# Mutating a minibinder against phosphoribosylglycinamide formyltransferase

The target is phosphoribosylglycinamide formyltransferase from Chloroflexota.

Target sequence: MAEQLRELARRIALALPETTESSDHNPAHSAFKVRDKTFCWFLNNHHGDGRIALVMKGMPGAQGVLVDADPARFFVPPYVGHKGWIGLRLDLPDVDWDQAEMLLTEAWRATAPKRVAALLEAAGPRP

Starting binder, the first template: MESERDAIERQYRRYLEFLRDYVKYFLKIRRNSGGGGSGSHERSERRRLIFSTIRYLLARLLRLLAKLRQ

Predicted complex (target, then binder):
């Protein structure tokens, strides 16, 4: 279950240009990075919270927008929440993977150098 | 199997929904902005940043729409 969810997130994240995956000292977690800067974590039961989640860099105001719109699925993550990062639960029924893909892509775009982000614009989307 | 057009349409719909949620939230915080005081400048900056992100999302939607019309 958790590894199936991790694989779905991995497939989306690693399709983005120059994106890599690291465990960052925890084999149950993934850090997705562009040019060595993390834009998303896959977290399984982080600090005993009982959740499986993506924690992603947020566009300005996105944390407030998403948590207000759907507080059952979106949350303010610990440690990085004050920076506007967004938690998205994956351990609920009917996860919206299209929305997750959009949010992952925007997190990547906000982190990637401009010339790297331009690679996604030049090529048509490829999942 | 998903075509390139289908993928663009899926993303278009999600960005449209995201824009809708941003606009709703922007209008909500604008209505609740009656307070003066020490946080007033920061609240004004937050509203400006959210508005600029709405413009960004609209621009992204227009690019996706242009691809669908090719």
């Amino acid at each position: 279950m958790a590894e199936q969810l991790r694989e779905l997130a991995r497939r989306i994240a690693l399709a983005l240009p120059e994106t890599t995956e690291s465990s960052d000292h925890n084999p149950a977690h993934s850090a997705f990075k562009v040019r060595d800067k993390t834009f998303c974590w896959f977290l399984n039961n982080h600090h005993g919270d009982g959740r499986i989640a993506l924690v992603m860099k947020g566009m300005p105001g996105a944390q407030g927008v998403l948590v207000d719109a759907d507080p059952a699925r979106f949350f303010v993550p610990p440690y990085v929440g004050h920076k506007g990062w967004i938690g998205l639960r994956l351990d609920l029924p009917d996860v919206d993977w299209d929305q997750a893909e959009m949010l992952l892509t925007e997190a990547w775009r906000a982190t990637a150098p401009k010339r790297v982000a331009a690679l996604l614009e030049a090529a048509g989307p490829r999942p | 199997m998903e075509s390139e057009r289908d993928a663009i349409e899926r993303q278009y719909r999600r960005y449209l929904e995201f824009l809708r949620d941003y606009v709703k939230y922007f209008l909500k915080i604008r209505r609740n902005s009656g307070g003066g005081g020490s946080g007033s400048h920061e609240r004004s900056e937050r509203r400006r940043l959210i508005f600029s992100t709405i413009r960004y999302l609209l621009a992204r939607l227009l690019r996706l729409l242009a691809k669908l019309r090719q």

All structures and binding outcomes here are computed predictions, not measurements.

## Step 1: R10I, Y22H, Y25F, Y56F

Predicted binding is much weaker. The model cannot place this variant reliably, so only the old contacts offer clues. Ile10 cannot reproduce Arg10's salt bridges to target Asp98 and Glu101, and Phe56 lacks a hydroxyl for hydrogen bonding to target Glu106 and Arg109. The rings at binder positions 22 and 25, beside target Val65, also change, so blame cannot be assigned.

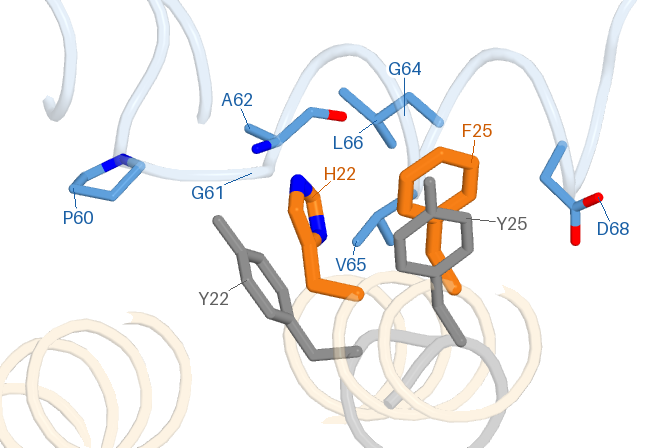
Y22H and Y25F, overlaid on the template's pose near target Gly61, Val65 and Asp68, with old side chains gray, new ones orange and target residues blue. Only one of the repeated predictions is pictured each time, with dashes for its possible hydrogen bonds; the text counts only contacts that most of the models share.

## Step 2: E2R, R10D, Y22E, I50V

Computed binding drops sharply, and the pose is uncertain. Asp10 would face the acidic target residues that Arg10 pairs with, while Glu22 puts a charge where a ring covers target Gly61, Ala62 and Val65. Either could plausibly disrupt the interface.

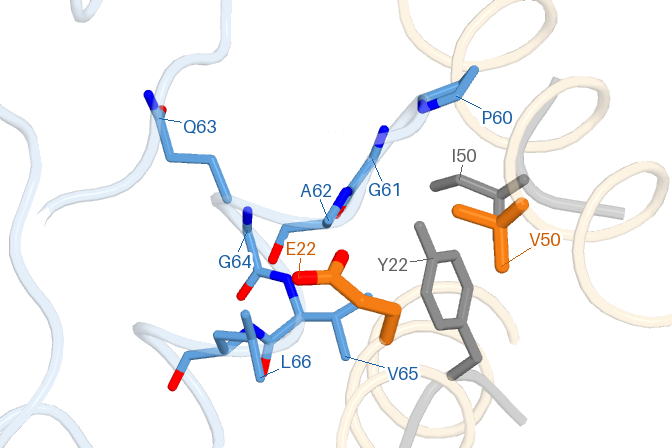
Y22E and I50V, overlaid on the template's pose near target Gly61, Ala62 and Val65.

## Step 3: E4R, F18L, Y22F, S33A

These mutations are expected to enhance affinity, and the variant becomes the template. In the first helix, Leu18 keeps hydrophobic contact with target Met59, Leu66 and Met102 but loses Leu103. Phe22 covers the same patch as tyrosine without its backbone hydrogen bonds. Arg4 only grazes the target, and Ala33 sits in a loop with no lasting contact. The contacts do not explain the gain.

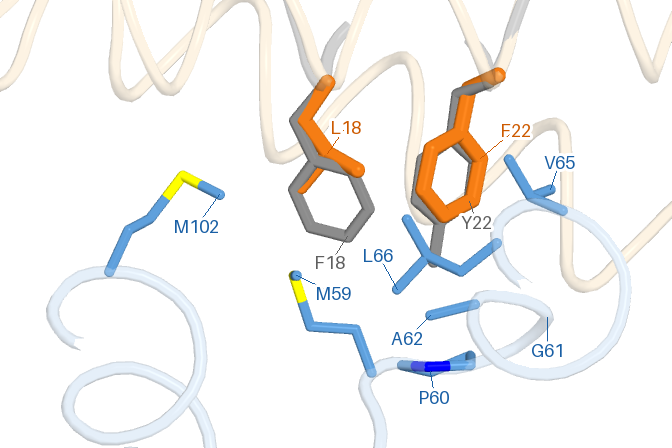
Y22F and F18L beside target Met59, Val65, Leu66 and Met102.

## Step 4: R4V, I8R, Y15W, L57N

By the model, this variant is far less likely to bind, and no dependable pose emerges. Tyr15 lies against target Met102 and hydrogen-bonds to Glu106 and Arg109, a fit that bulkier tryptophan may not reproduce. Arg8 and Asn57 also replace hydrophobic side chains near target Pro125 and Met59, respectively.

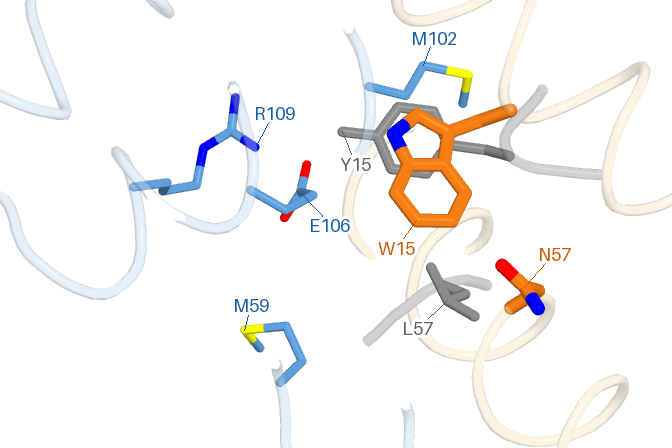
Y15W and L57N with target Met59, Met102, Glu106 and Arg109.

## Step 5: R14A, L16K, R48D, K67A

Predicted binding is about the same, so the template stays. Ala14 gives up the salt bridge to target Asp96 and touches only Met102, suggesting that this charge pair is dispensable. Binder positions 16 and 48 have no steady contact before or after, and Ala67 loses only a faint one with target Glu121.

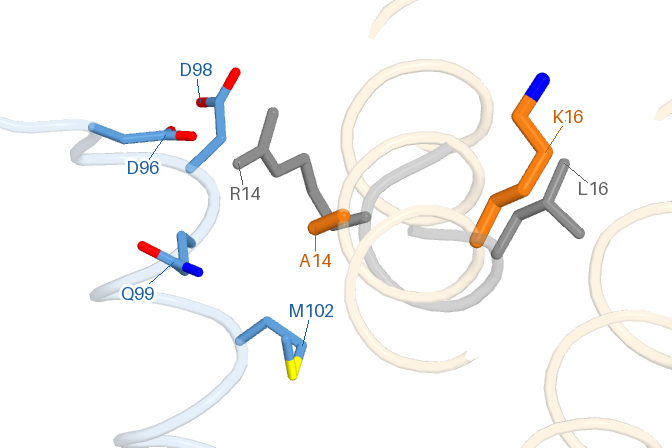
R14A and L16K near target Asp96, Asp98, Gln99 and Met102.

## Step 6: F22L, Y25K, T53V

Computed binding goes down steeply, leaving the pose unresolved. Both aromatic rings over target Val65 are removed, and flat rings probably suit this glycine-rich surface better than branched or charged chains. Valine also lacks the hydroxyl with which Thr53 can bond to the backbone of target Pro60.

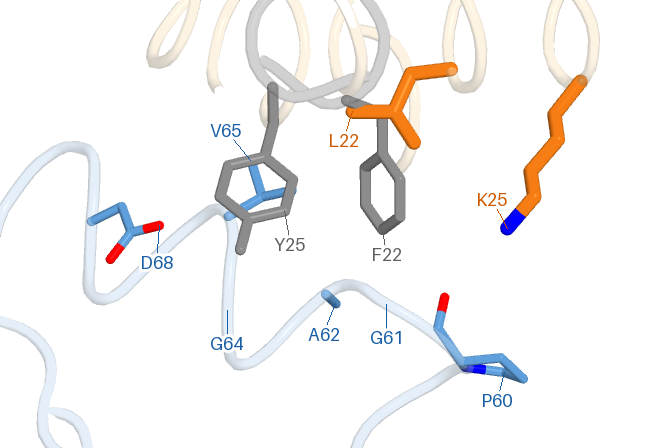
F22L and Y25K beside target Gly61, Gly64, Val65 and Asp68.

## Step 7: E2R, I8W, R60D

A large reduction in affinity is expected, with no trustworthy placement. Arg60, in the second helix, forms salt bridges with target Glu106 and Glu121, which aspartate would probably repel. Trp8 might also crowd target Pro125.

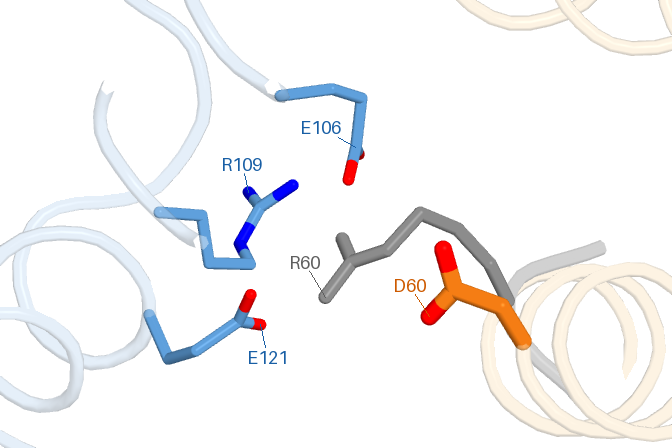
R60D, overlaid on the template's pose near target Glu106, Arg109 and Glu121.

## Step 8: E2Q, R10Y, L18P

The model makes binding much less likely and settles on no clear pose. Proline tends to break helices, and here it replaces the leucine that meets target Met59, Leu66 and Met102. Tyr10 also removes the charge facing target Asp98 and Glu101.

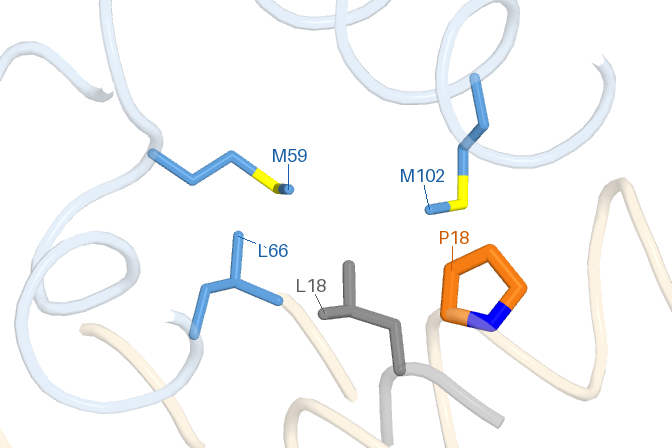
L18P, overlaid on the template's pose near target Met59, Leu66 and Met102.

## Step 9: R4M, D21N, L57V

Computed binding holds roughly steady, and the template is kept. Met4 and Val57 skim the target, as their predecessors do. Asn21 sits closer against target Ala69, while Leu18 loses target Leu66. The mutated positions appear peripheral and tolerant.

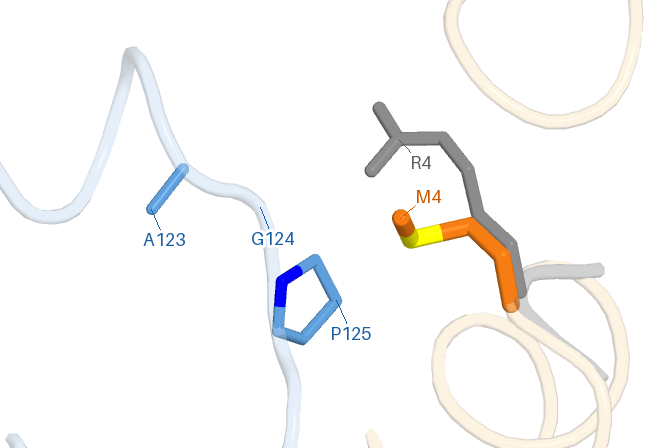
R4M near target Ala123, Gly124 and Pro125.

## Step 10: I8L, N32E, Y56V

Little change in affinity is expected, so these mutations are not retained. Val56 still touches target Met59 but loses the hydrogen bond to Glu106, and Leu8 loses target Pro125. Binder Leu57 moves against Met59, perhaps compensating. Tyr56's hydroxyl therefore looks optional, which weakens it as an explanation for step 1.

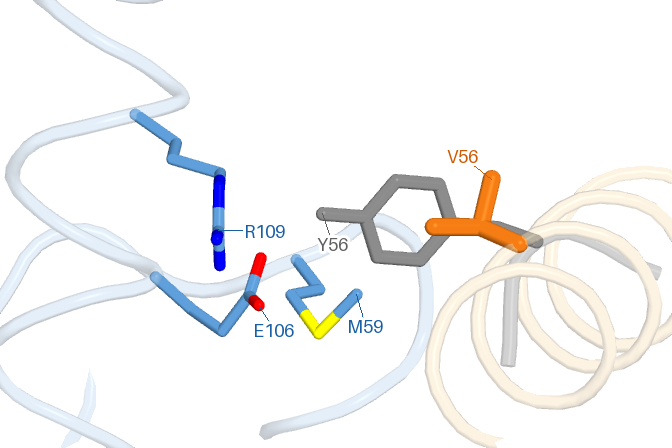
Y56V beside target Met59, Glu106 and Arg109.

## Step 11: A7Y, R14K, I50V

Predicted binding is stronger, and this variant becomes the template. Tyr7 rests against target Pro125, which alanine only brushes, and aromatic rings often pair well with proline. Lys14 preserves the salt bridge to target Asp96, while Val50 eases away from target Gly61. Binder Arg4 gains a hydrogen bond to the backbone of target Glu121, and binder Gln11 reaches target Met102. Better anchoring of the first helix may explain the gain, though no mutation is tested alone.

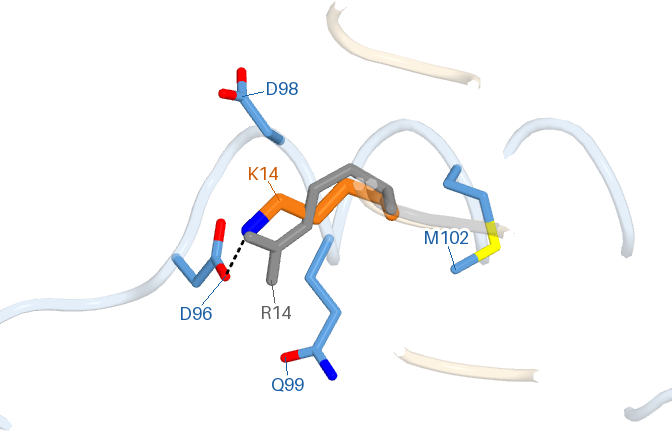
R14K beside target Asp96, Asp98, Gln99 and Met102.

## Step 12: Y7F, F22L, R60K, K67R

Here computed binding falls a long way. Phe7 and Arg67 keep their predecessors' contacts. Leu22, however, retains only target Val65, losing Gly61 and Ala62, and Lys60 keeps the salt bridge to target Glu121 but loses Glu106. Since F22L also appears in step 6, the missing ring is a reasonable suspect.

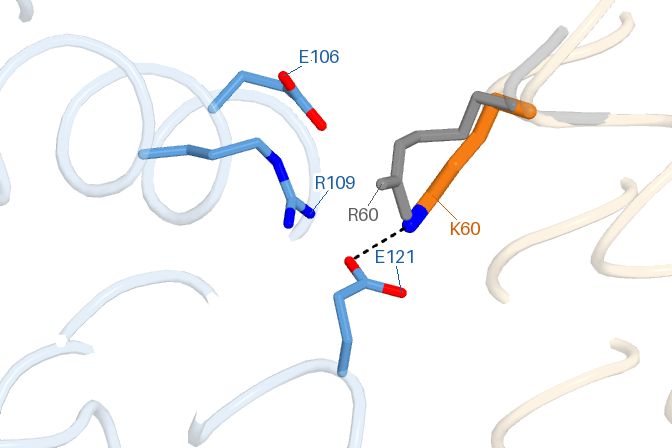
R60K beside target Glu106, Arg109 and Glu121.

## Step 13: R4A, L57I, R60H

The variant is about as likely to bind, by the model, and the template stands. Ala4 loses its target contacts and His60 loses the salt bridges, while Ile57 sits more snugly against target Met59. Unless that offsets the losses, neither arginine is essential, which points further toward F22L in step 12.

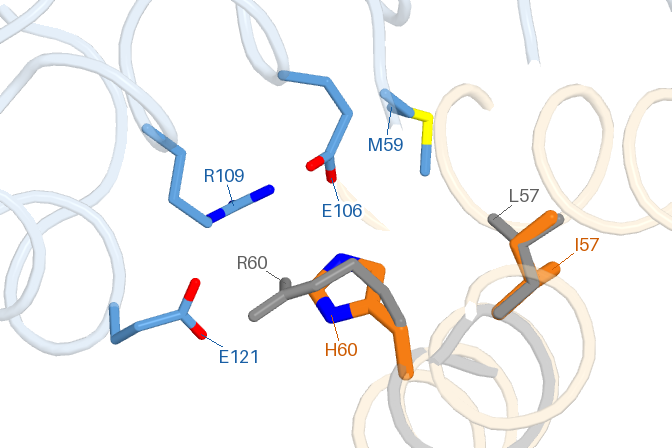
R60H and L57I with target Met59, Glu106, Arg109 and Glu121.

## Step 14: Y15S, L49Y, S52M, Y56M

These mutations are expected to reduce affinity greatly, and the binder's position becomes uncertain. Serine is probably too short to replace Tyr15 against target Met102, Glu106 and Arg109. Tyr49 and Met52 add bulk near target Pro60, and Met56 removes a ring from target Met59.

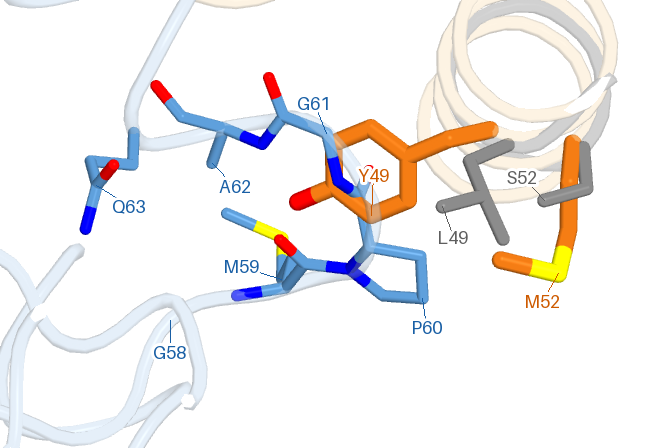
L49Y and S52M, overlaid on the template's pose near target Met59, Pro60 and Gly61.

## Step 15: R20S, F22Y, L49I

Predicted binding hardly moves, leaving the template in place. Tyr22 regains hydrogen bonds to the backbone of target Pro60 and Ala62 without evident benefit, so the ring seems to matter more than the hydroxyl. Ile49 meets target Pro60 as leucine does, and binder position 20 makes no steady contact.

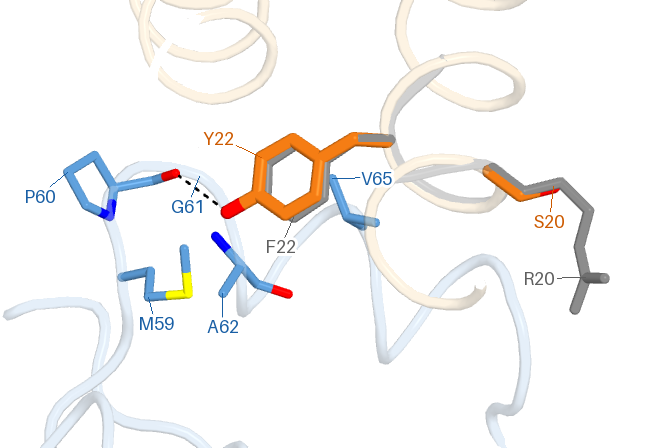
F22Y and R20S near target Pro60, Gly61, Ala62 and Val65.

## Step 16: D21L, S44R, L61I

Affinity is expected to stay similar, and nothing is carried forward. Leu21 touches target Ala69 just as aspartate does, so a hydrophobic side chain apparently adds little there. Binder positions 44 and 61 remain outside the interface.

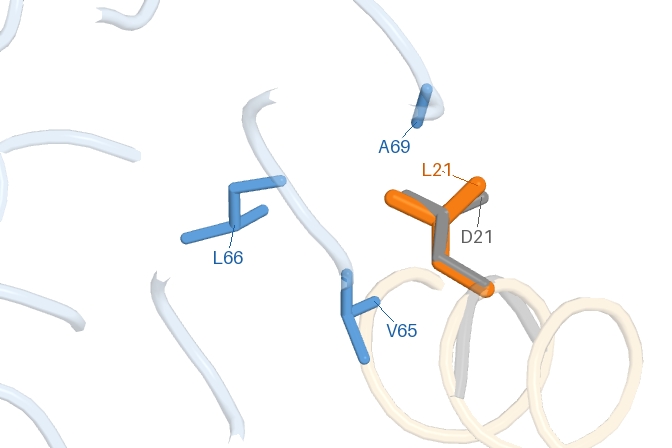
D21L near target Val65, Leu66 and Ala69.

## Step 17: R10K, L49W, S52W, R63K

Predicted binding is far weaker, with no reliable pose, and the template is unchanged. The tryptophans may be too large for the space beside target Pro60, echoing step 14. Lys10 keeps its charge but may not span target Asp98 and Glu101 as arginine does.

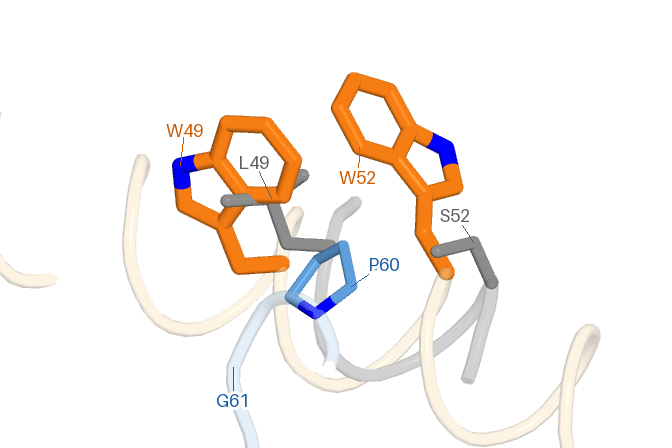
L49W and S52W, overlaid on the template's pose near target Pro60 and Gly61.

## What the predictions favor

The best design comes from step 11 and carries E4R, A7Y, R14K, F18L, Y22F, S33A and I50V. It has a confidently modelled interface and stronger predicted binding than the start.

Final binder: MESRRDYIERQYRKYLELLRDFVKYFLKIRRNAGGGGSGSHERSERRRLVFSTIRYLLARLLRLLAKLRQ

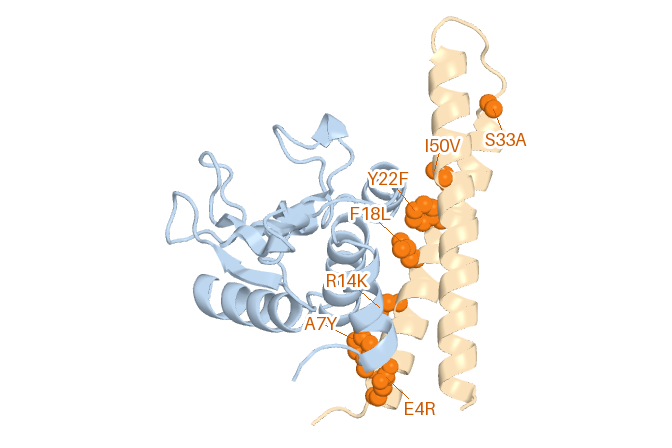
The whole final complex, with the target pale blue, the binder pale orange and side chains that differ from the start as orange spheres.

Because mutations come in groups, these preferences are inferences. The first helix appears to carry most of the interface. The predictions favor phenylalanine or tyrosine at binder position 22, over target Gly61, Ala62 and Val65, with Tyr25 alongside and a hydrophobic residue such as Leu18 against target Met59, Leu66 and Met102. They also favor keeping Tyr15 near target Glu106 and Arg10 facing target Asp98 and Glu101. A ring at binder position 7 may help cover target Pro125.

On the second helix, the predictions favor modest side chains at positions 49, 52 and 53, around target Met59 and Pro60. Binder positions 4, 14, 21, 56 and 60 accept some substitutions, even ones that remove polar contacts.

The changes to avoid, on this evidence, are losing the ring at position 22, proline at 18, acidic residues at 10 or 60, and added bulk beside target Pro60.